Biochemist: The target is a bacterial MaoC-like domain-containing protein.

Target sequence: MKQTDQRPGWRDYPQKYWQQVEDGEQLPGLELPIDYKRIVLNAASTWDWFPGHHNPEYARAQGQENIYASTILFHGVVDRLVTDWAGPRAFIVRRGIRMQQSVYPGDTLSAQGQVTRRYRDDAGSALADIEIELRTERGVCVPATVTARLPEQGDVE

Starting minibinder: MNFFFFFSERILEVMTDEQLEELAEILDKISEYLEKIADSDDDEGSEESFEKFIEKPEELAALLAEIAMEAWESQ

Structural biologist: Every structure and outcome here comes from a computational prediction, not from an assay.

Biochemist: With the starting binder as the template, what does E9Q+L60V+L64I do?

Structural biologist: Binder E9 forms a salt bridge with target R38. L60 and L64, in helix 3, lie against target A44 and W47, and L60 also reaches W49. The mutant comes out far behind in the prediction, with no reliable binding pose. The lost charge or the beta-branched replacements, which suit helices less well, could be responsible.

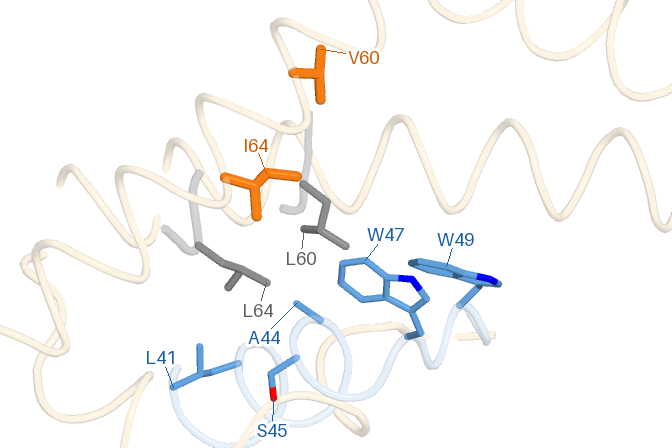
L60V and L64I, overlaid on the template's pose near target A44, W47 and W49, with old side chains gray, new ones orange and target residues blue. Dashes in these pictures mark polar contacts in a single prediction; some don't hold up in repeat predictions, and the text doesn't count them.

Biochemist: And L60A alone?

Structural biologist: That shortens the leucine touching target A44, W47 and W49. Predicted affinity is much lower, and again no pose is trustworthy. Alanine is probably too small to fill the space beside the tryptophans.

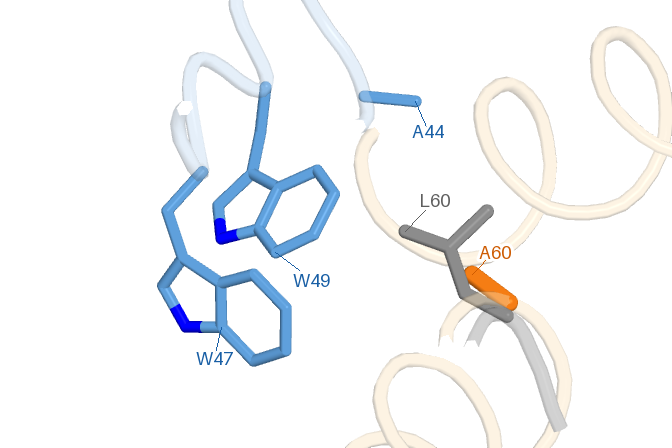
L60A beside target A44, W47 and W49.

Biochemist: What about S8F+A24I?

Structural biologist: S8, in helix 1, only grazes target L41, while A24, in helix 2, brushes target V40 and H54. This mutant comes out ahead in the prediction and becomes the template. F8 rests against target L41 and N42, and I24 against V40. Both plausibly bury nonpolar surface that the small residues left open, though their contributions can't be separated.

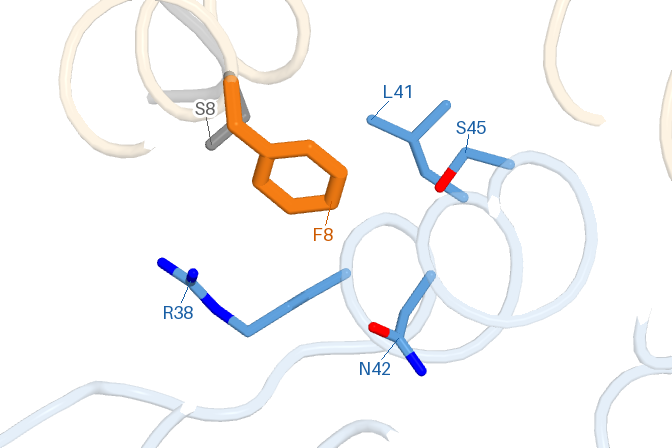
S8F with target R38, L41, N42 and S45.

Biochemist: How does A61Y fare?

Structural biologist: A61, in helix 3, makes only faint contact with target W47. Predicted affinity falls sharply. The tyrosine lies against W47 and hydrogen-bonds to it, but neighboring contacts rearrange: binder F53 and P57 lose target W49, and binder L60 trades W47 for W49. The bulky ring may push helix 3 out of place.

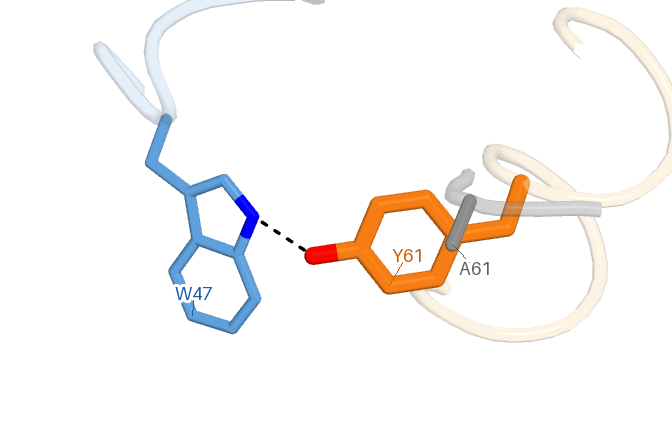
A61Y next to target W47.

Biochemist: What happens with L20S?

Structural biologist: L20, in helix 2, sits against target K37 and V40. The prediction puts this mutant far behind and finds no dependable pose. A small, polar serine presumably can't replace leucine's cover over the valine and the nonpolar stem of the lysine.

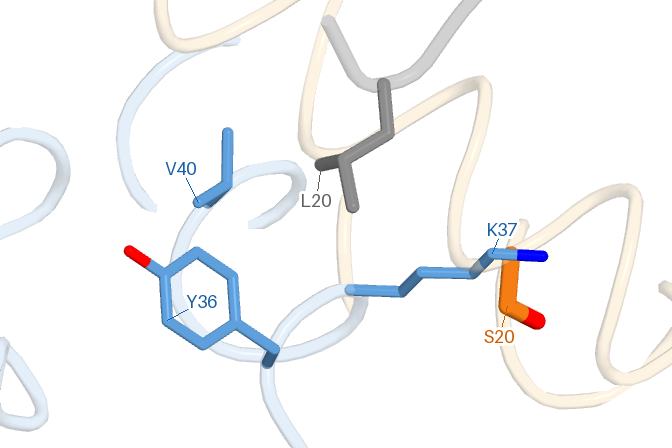
L20S, overlaid on the template's pose, with target Y36, K37 and V40.

Biochemist: And D28N?

Structural biologist: D28, in helix 2, hydrogen-bonds to target H54 and N55, with a backbone bond to H54 as well. Predicted affinity is essentially unchanged, so the template keeps its aspartate. Asparagine retains only a bond to H54, suggesting that neither the charge nor the link to N55 is crucial.

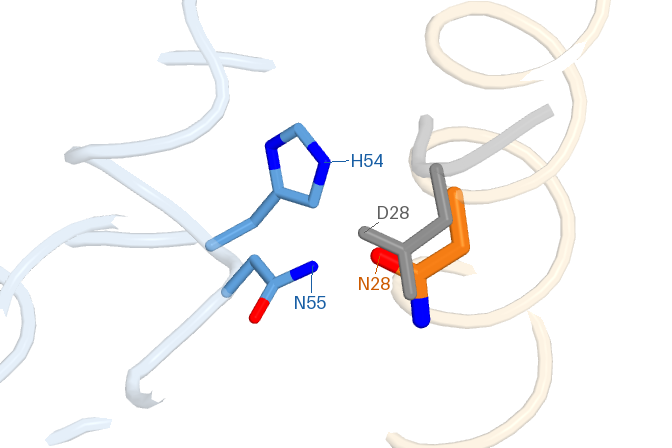
D28N beside target H54 and N55.

Biochemist: What about L12I+L20T+I30L?

Structural biologist: L12 touches target K37, R38 and L41, L20 touches K37 and V40, and I30 touches W49. The mutant comes out well behind in the prediction. Binder L30 keeps its contact, but I12 loses target K37 and T20 loses V40. Thinner coverage of that target helix is a likely cause and would fit L20S, though no substitution is isolated here.

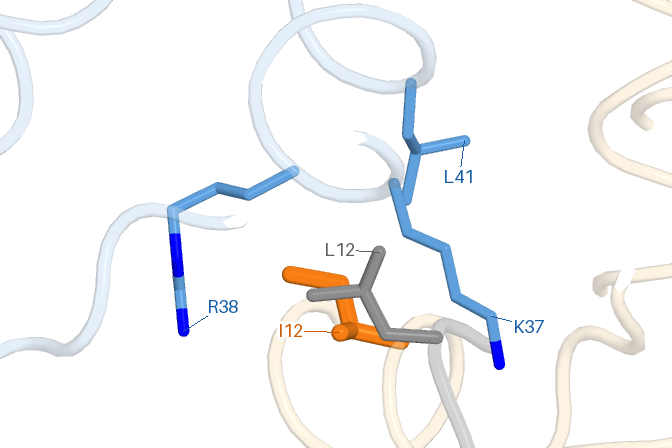
L12I with target K37, R38 and L41.

Biochemist: What does F3P do?

Structural biologist: In this template F3, at the start of helix 1, has no persistent target contact. The two designs come out about level in the prediction, and the template stays. The proline picks up target Y13 without evident benefit. It is probably tolerated because a helix's first turn doesn't need the backbone NH that proline lacks.

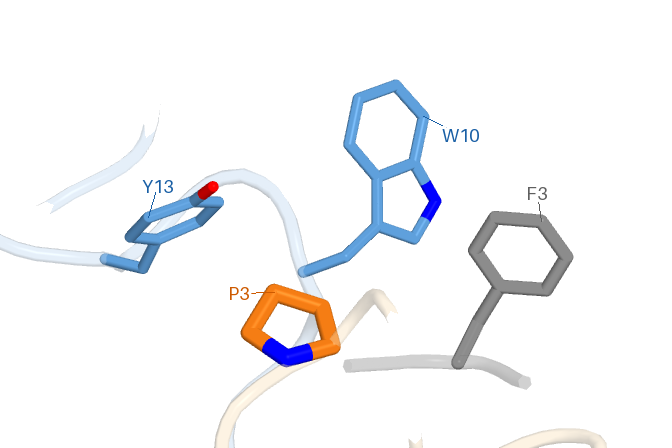
F3P near target W10 and Y13.

Biochemist: And L64E?

Structural biologist: L64 rests on target A44. Predicted affinity is much lower. The glutamate hardly reaches target A44 and S45, and binder P57 and L60 lose their contacts with target W49 and W47, respectively. A carboxylate is costly to bury, and this largely nonpolar patch appears to offer nothing in return.

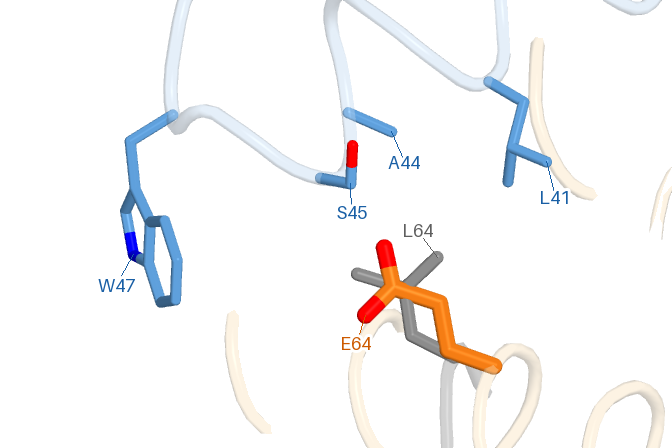
L64E among target L41, A44, S45 and W47.

Biochemist: How about I30A+L60N+A61N?

Structural biologist: I30 contacts target W49, L60 contacts W47, and A61 just skims W47. Predicted affinity is higher, making this the new template. Binder A30 still touches target W49. N60 hydrogen-bonds to the backbone of target A44 and lies against W49, while N61 both touches and hydrogen-bonds to W47.

Biochemist: Why would asparagine work where L60A and A61Y don't?

Structural biologist: Perhaps it is a matter of fit. Asparagine is shaped much like leucine, is far smaller than tyrosine, and finds polar partners at both positions. With three simultaneous substitutions, though, none can claim the gain.

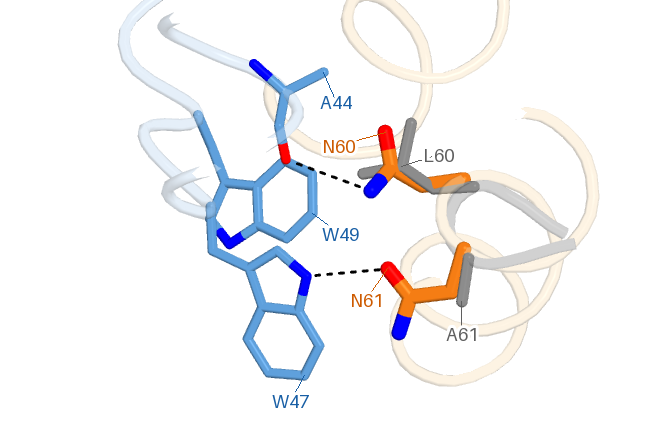
L60N and A61N with target A44, W47 and W49.

Biochemist: What comes of F5L+F8R+M15L?

Structural biologist: F5 leans on target R80, and F8 on L41 and N42. M15, in the loop after helix 1, touches target K37 and L41 and makes a backbone hydrogen bond to K37. The mutant trails by a wide margin in the prediction. Binder L5 keeps its contact and R8 hydrogen-bonds to target N42, but both R8 and L15 lose target L41. Uncovering that leucine may be the main cost, along with several lost helix 2 contacts.

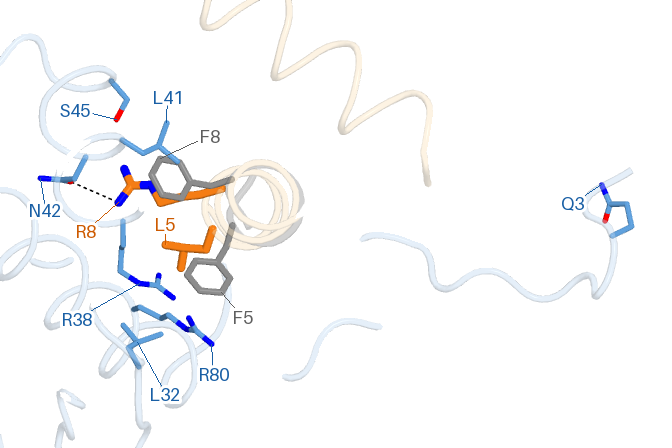
F8R and F5L near target R38, L41, N42 and R80.

Biochemist: And P57V?

Structural biologist: P57, in helix 3, sits against target W47 and W49. Valine comes out ahead in the prediction and is carried forward. It touches the same two tryptophans, and binder E9 gains a salt bridge to target R80, while N60 and N61 lose some tryptophan contact. Restoring a backbone NH may steady the helix, but the local contacts don't explain the gain.

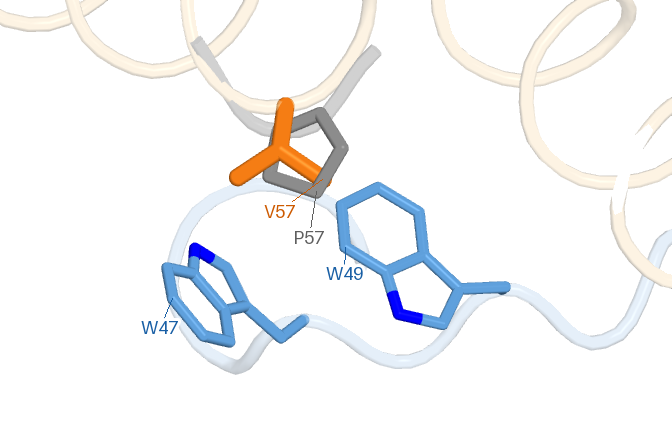
P57V against target W47 and W49.

Biochemist: What about F5D+F7L+D43G?

Structural biologist: F5 lies on target R80, whereas F7 and D43 have no lasting target contact. Predicted affinity rises, and all three substitutions enter the template. Binder D5 stays against target R80, though near the like-charged target D84. Binder F8 also gains contact with target N42, and E9 with R80, while L7 and G43 remain off the interface. An acid beside the arginine may help, but the contacts don't settle the cause.

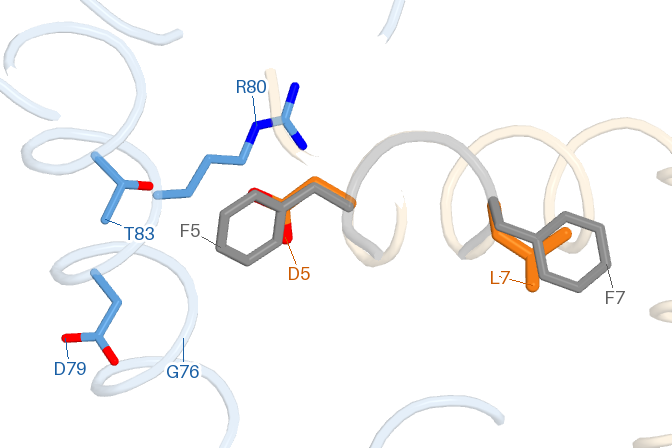
F5D and F7L, with target D79, R80 and T83.

Biochemist: How does M1L+L20F+L27A fare?

Structural biologist: M1 only brushes the target, around P8 to Y13, R80 and D84. L20 contacts target Y36, K37 and V40. L27, in helix 2, touches target A44, W49 and H54, with a backbone hydrogen bond to H54. The prediction leaves this mutant far behind. Binder L1 makes no stable contact, F20 keeps the same partners, and A27 loses target A44. A gap at 27 or a poorly fitting ring at 20 could account for it.

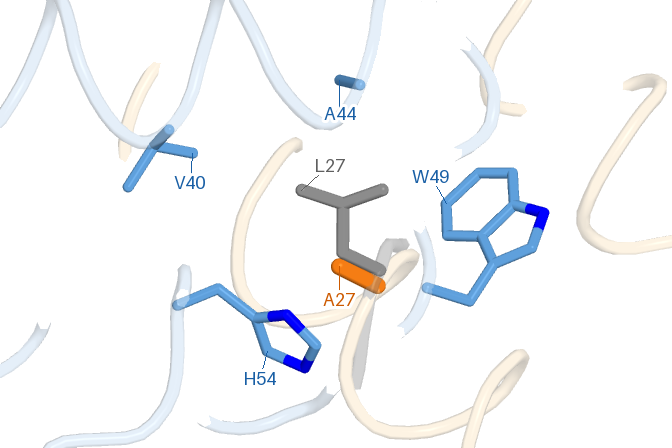
L27A with target V40, A44, W49 and H54.

Biochemist: And L20Q+A30K+W72F?

Structural biologist: L20 covers target Y36, K37 and V40, A30 meets W49, and W72, in helix 3, meets W10. Predicted affinity drops steeply, and no credible pose emerges. A polar residue at 20 is suspect, given L20S, but a long, charged lysine at 30 or a smaller ring at 72 could contribute too.

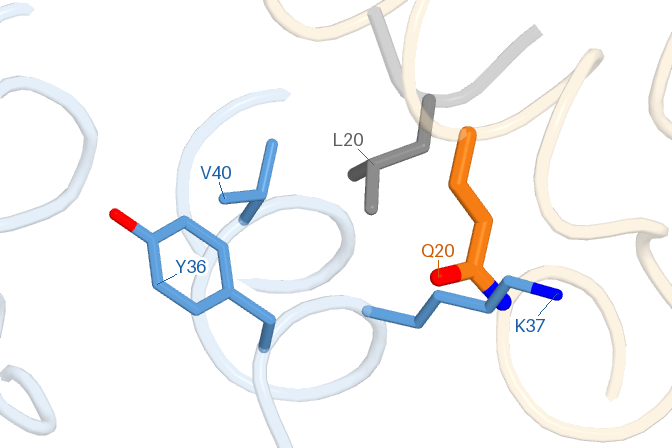
L20Q, overlaid on the template's pose, beside target Y36, K37 and V40.

Biochemist: What does N2K+E13R do?

Structural biologist: N2 touches target Y13, and E13, in helix 1, forms a salt bridge with target R7. The mutant comes out far behind in the prediction. Neither new residue holds a target contact, and binder F3 loses target W10 while E9 loses R80. Added positive charge probably suits this arginine-bearing surface poorly.

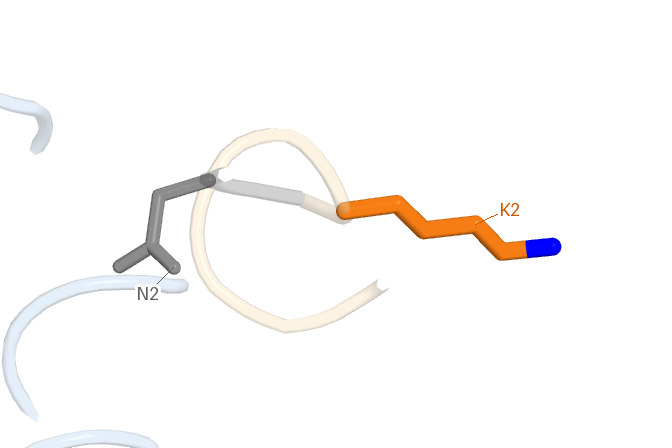
N2K, with the template overlaid on the mutant's pose and no target residue near enough to be drawn.

Biochemist: What about F3M+L27E+N61D?

Structural biologist: F3 now rests on target W10, L27 on A44, W49 and H54, and N61 hydrogen-bonds to W47. Predicted affinity is lower. Binder M3 loses its contact, E27 keeps its neighbors but not the backbone bond to target H54, and D61 still bonds to W47. Partly burying two carboxylates beside the tryptophans may be the penalty.

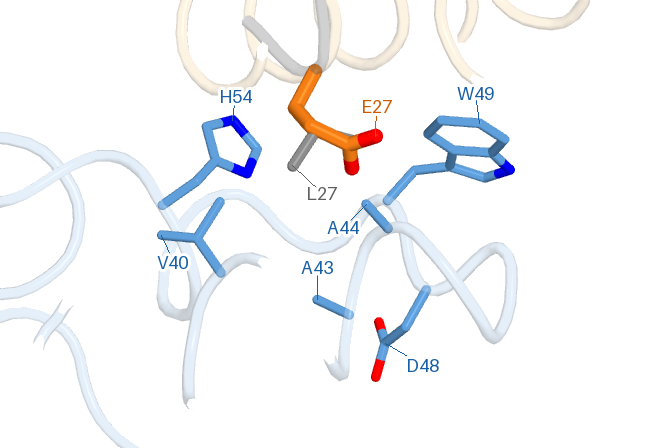
L27E near target A44, D48, W49 and H54.

Biochemist: And N2S+F3P+E70Q?

Structural biologist: N2 contacts target Y13 and F3 contacts W10, while E70 has no regular target partner. This one falls behind in the prediction. Binder S2 and P3 both touch target Y13 and Q70 stays clear, but position 3 and binder F6 both lose target W10. That may explain why F3P is neutral in the earlier template, where F3 has no contact to lose, though the other substitutions could matter.

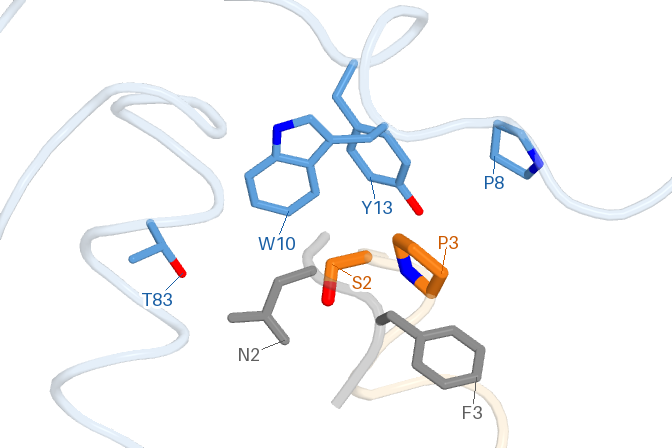
N2S and F3P near target P8, W10 and Y13.

Biochemist: How does D5S+F6L+F53L do?

Structural biologist: D5 lies against target R80, F6 against W10, and F53, in helix 3, against W49. Predicted affinity is far lower. Binder S5 scarcely reaches the arginine, L6 and L53 lose their tryptophans, and N2 and F3 lose their contacts too. Leucine may lack the reach and flat face that let phenylalanine meet those rings, although the lost acid could share the blame.

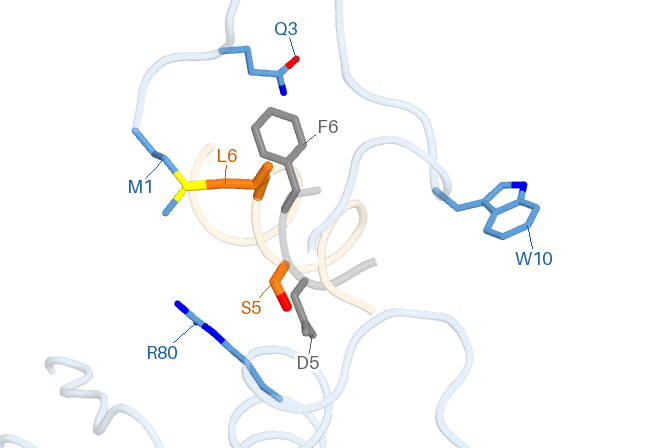
D5S and F6L with target W10 and R80.

Biochemist: Which design is best overall?

Structural biologist: The template carrying F5D+F7L+S8F+A24I+I30A+D43G+P57V+L60N+A61N. It comes out far ahead of the starting binder in the prediction, with a confidently modelled interface.

Final sequence: MNFFDFLFERILEVMTDEQLEELIEILDKASEYLEKIADSDDGEGSEESFEKFIEKVEENNALLAEIAMEAWESQ

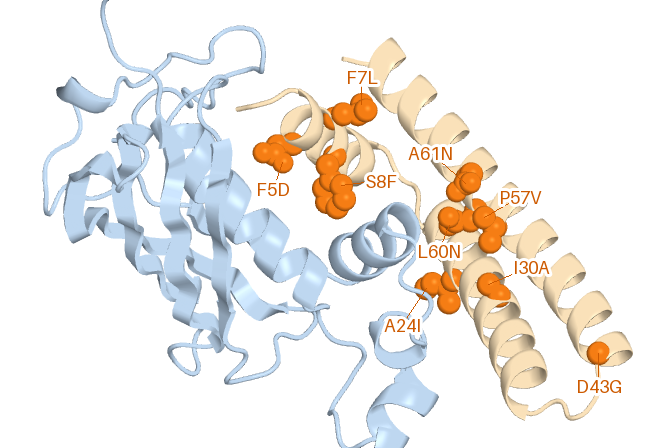
The final complex, with the target pale blue, the binder pale orange and side chains that differ from the start as orange spheres.

Biochemist: So what does this target want from a binder?

Structural biologist: The predictions favor nonpolar coverage of the target helix from Y36 to S45, supplied by binder F8, I11, L12, M15, L20, L23, I24, L27 and L64. Single substitutions make the clearest case for leucine at 20 and 64.

Around target W47 and W49, they favor a close fit: valine over proline at binder position 57, with F53 retained and, as a group, A30, N60 and N61. Polar side chains seem welcome there when they are neutral and find hydrogen-bond partners. Target W10 is met by the aromatic binder residues F3, F6 and W72, and binder acids D5, E9, E13 and D17 face target R80, R38, R7 and K37. The evidence for those aromatics and acids comes from combined substitutions or contacts alone.

The predictions argue against a small polar residue at binder position 20, alanine at 60, a bulky ring at 61 and a carboxylate at 64. More tentatively, they disfavor uncovering target L41, putting acids beside the tryptophans, or adding positive charge near the binder's N-terminus.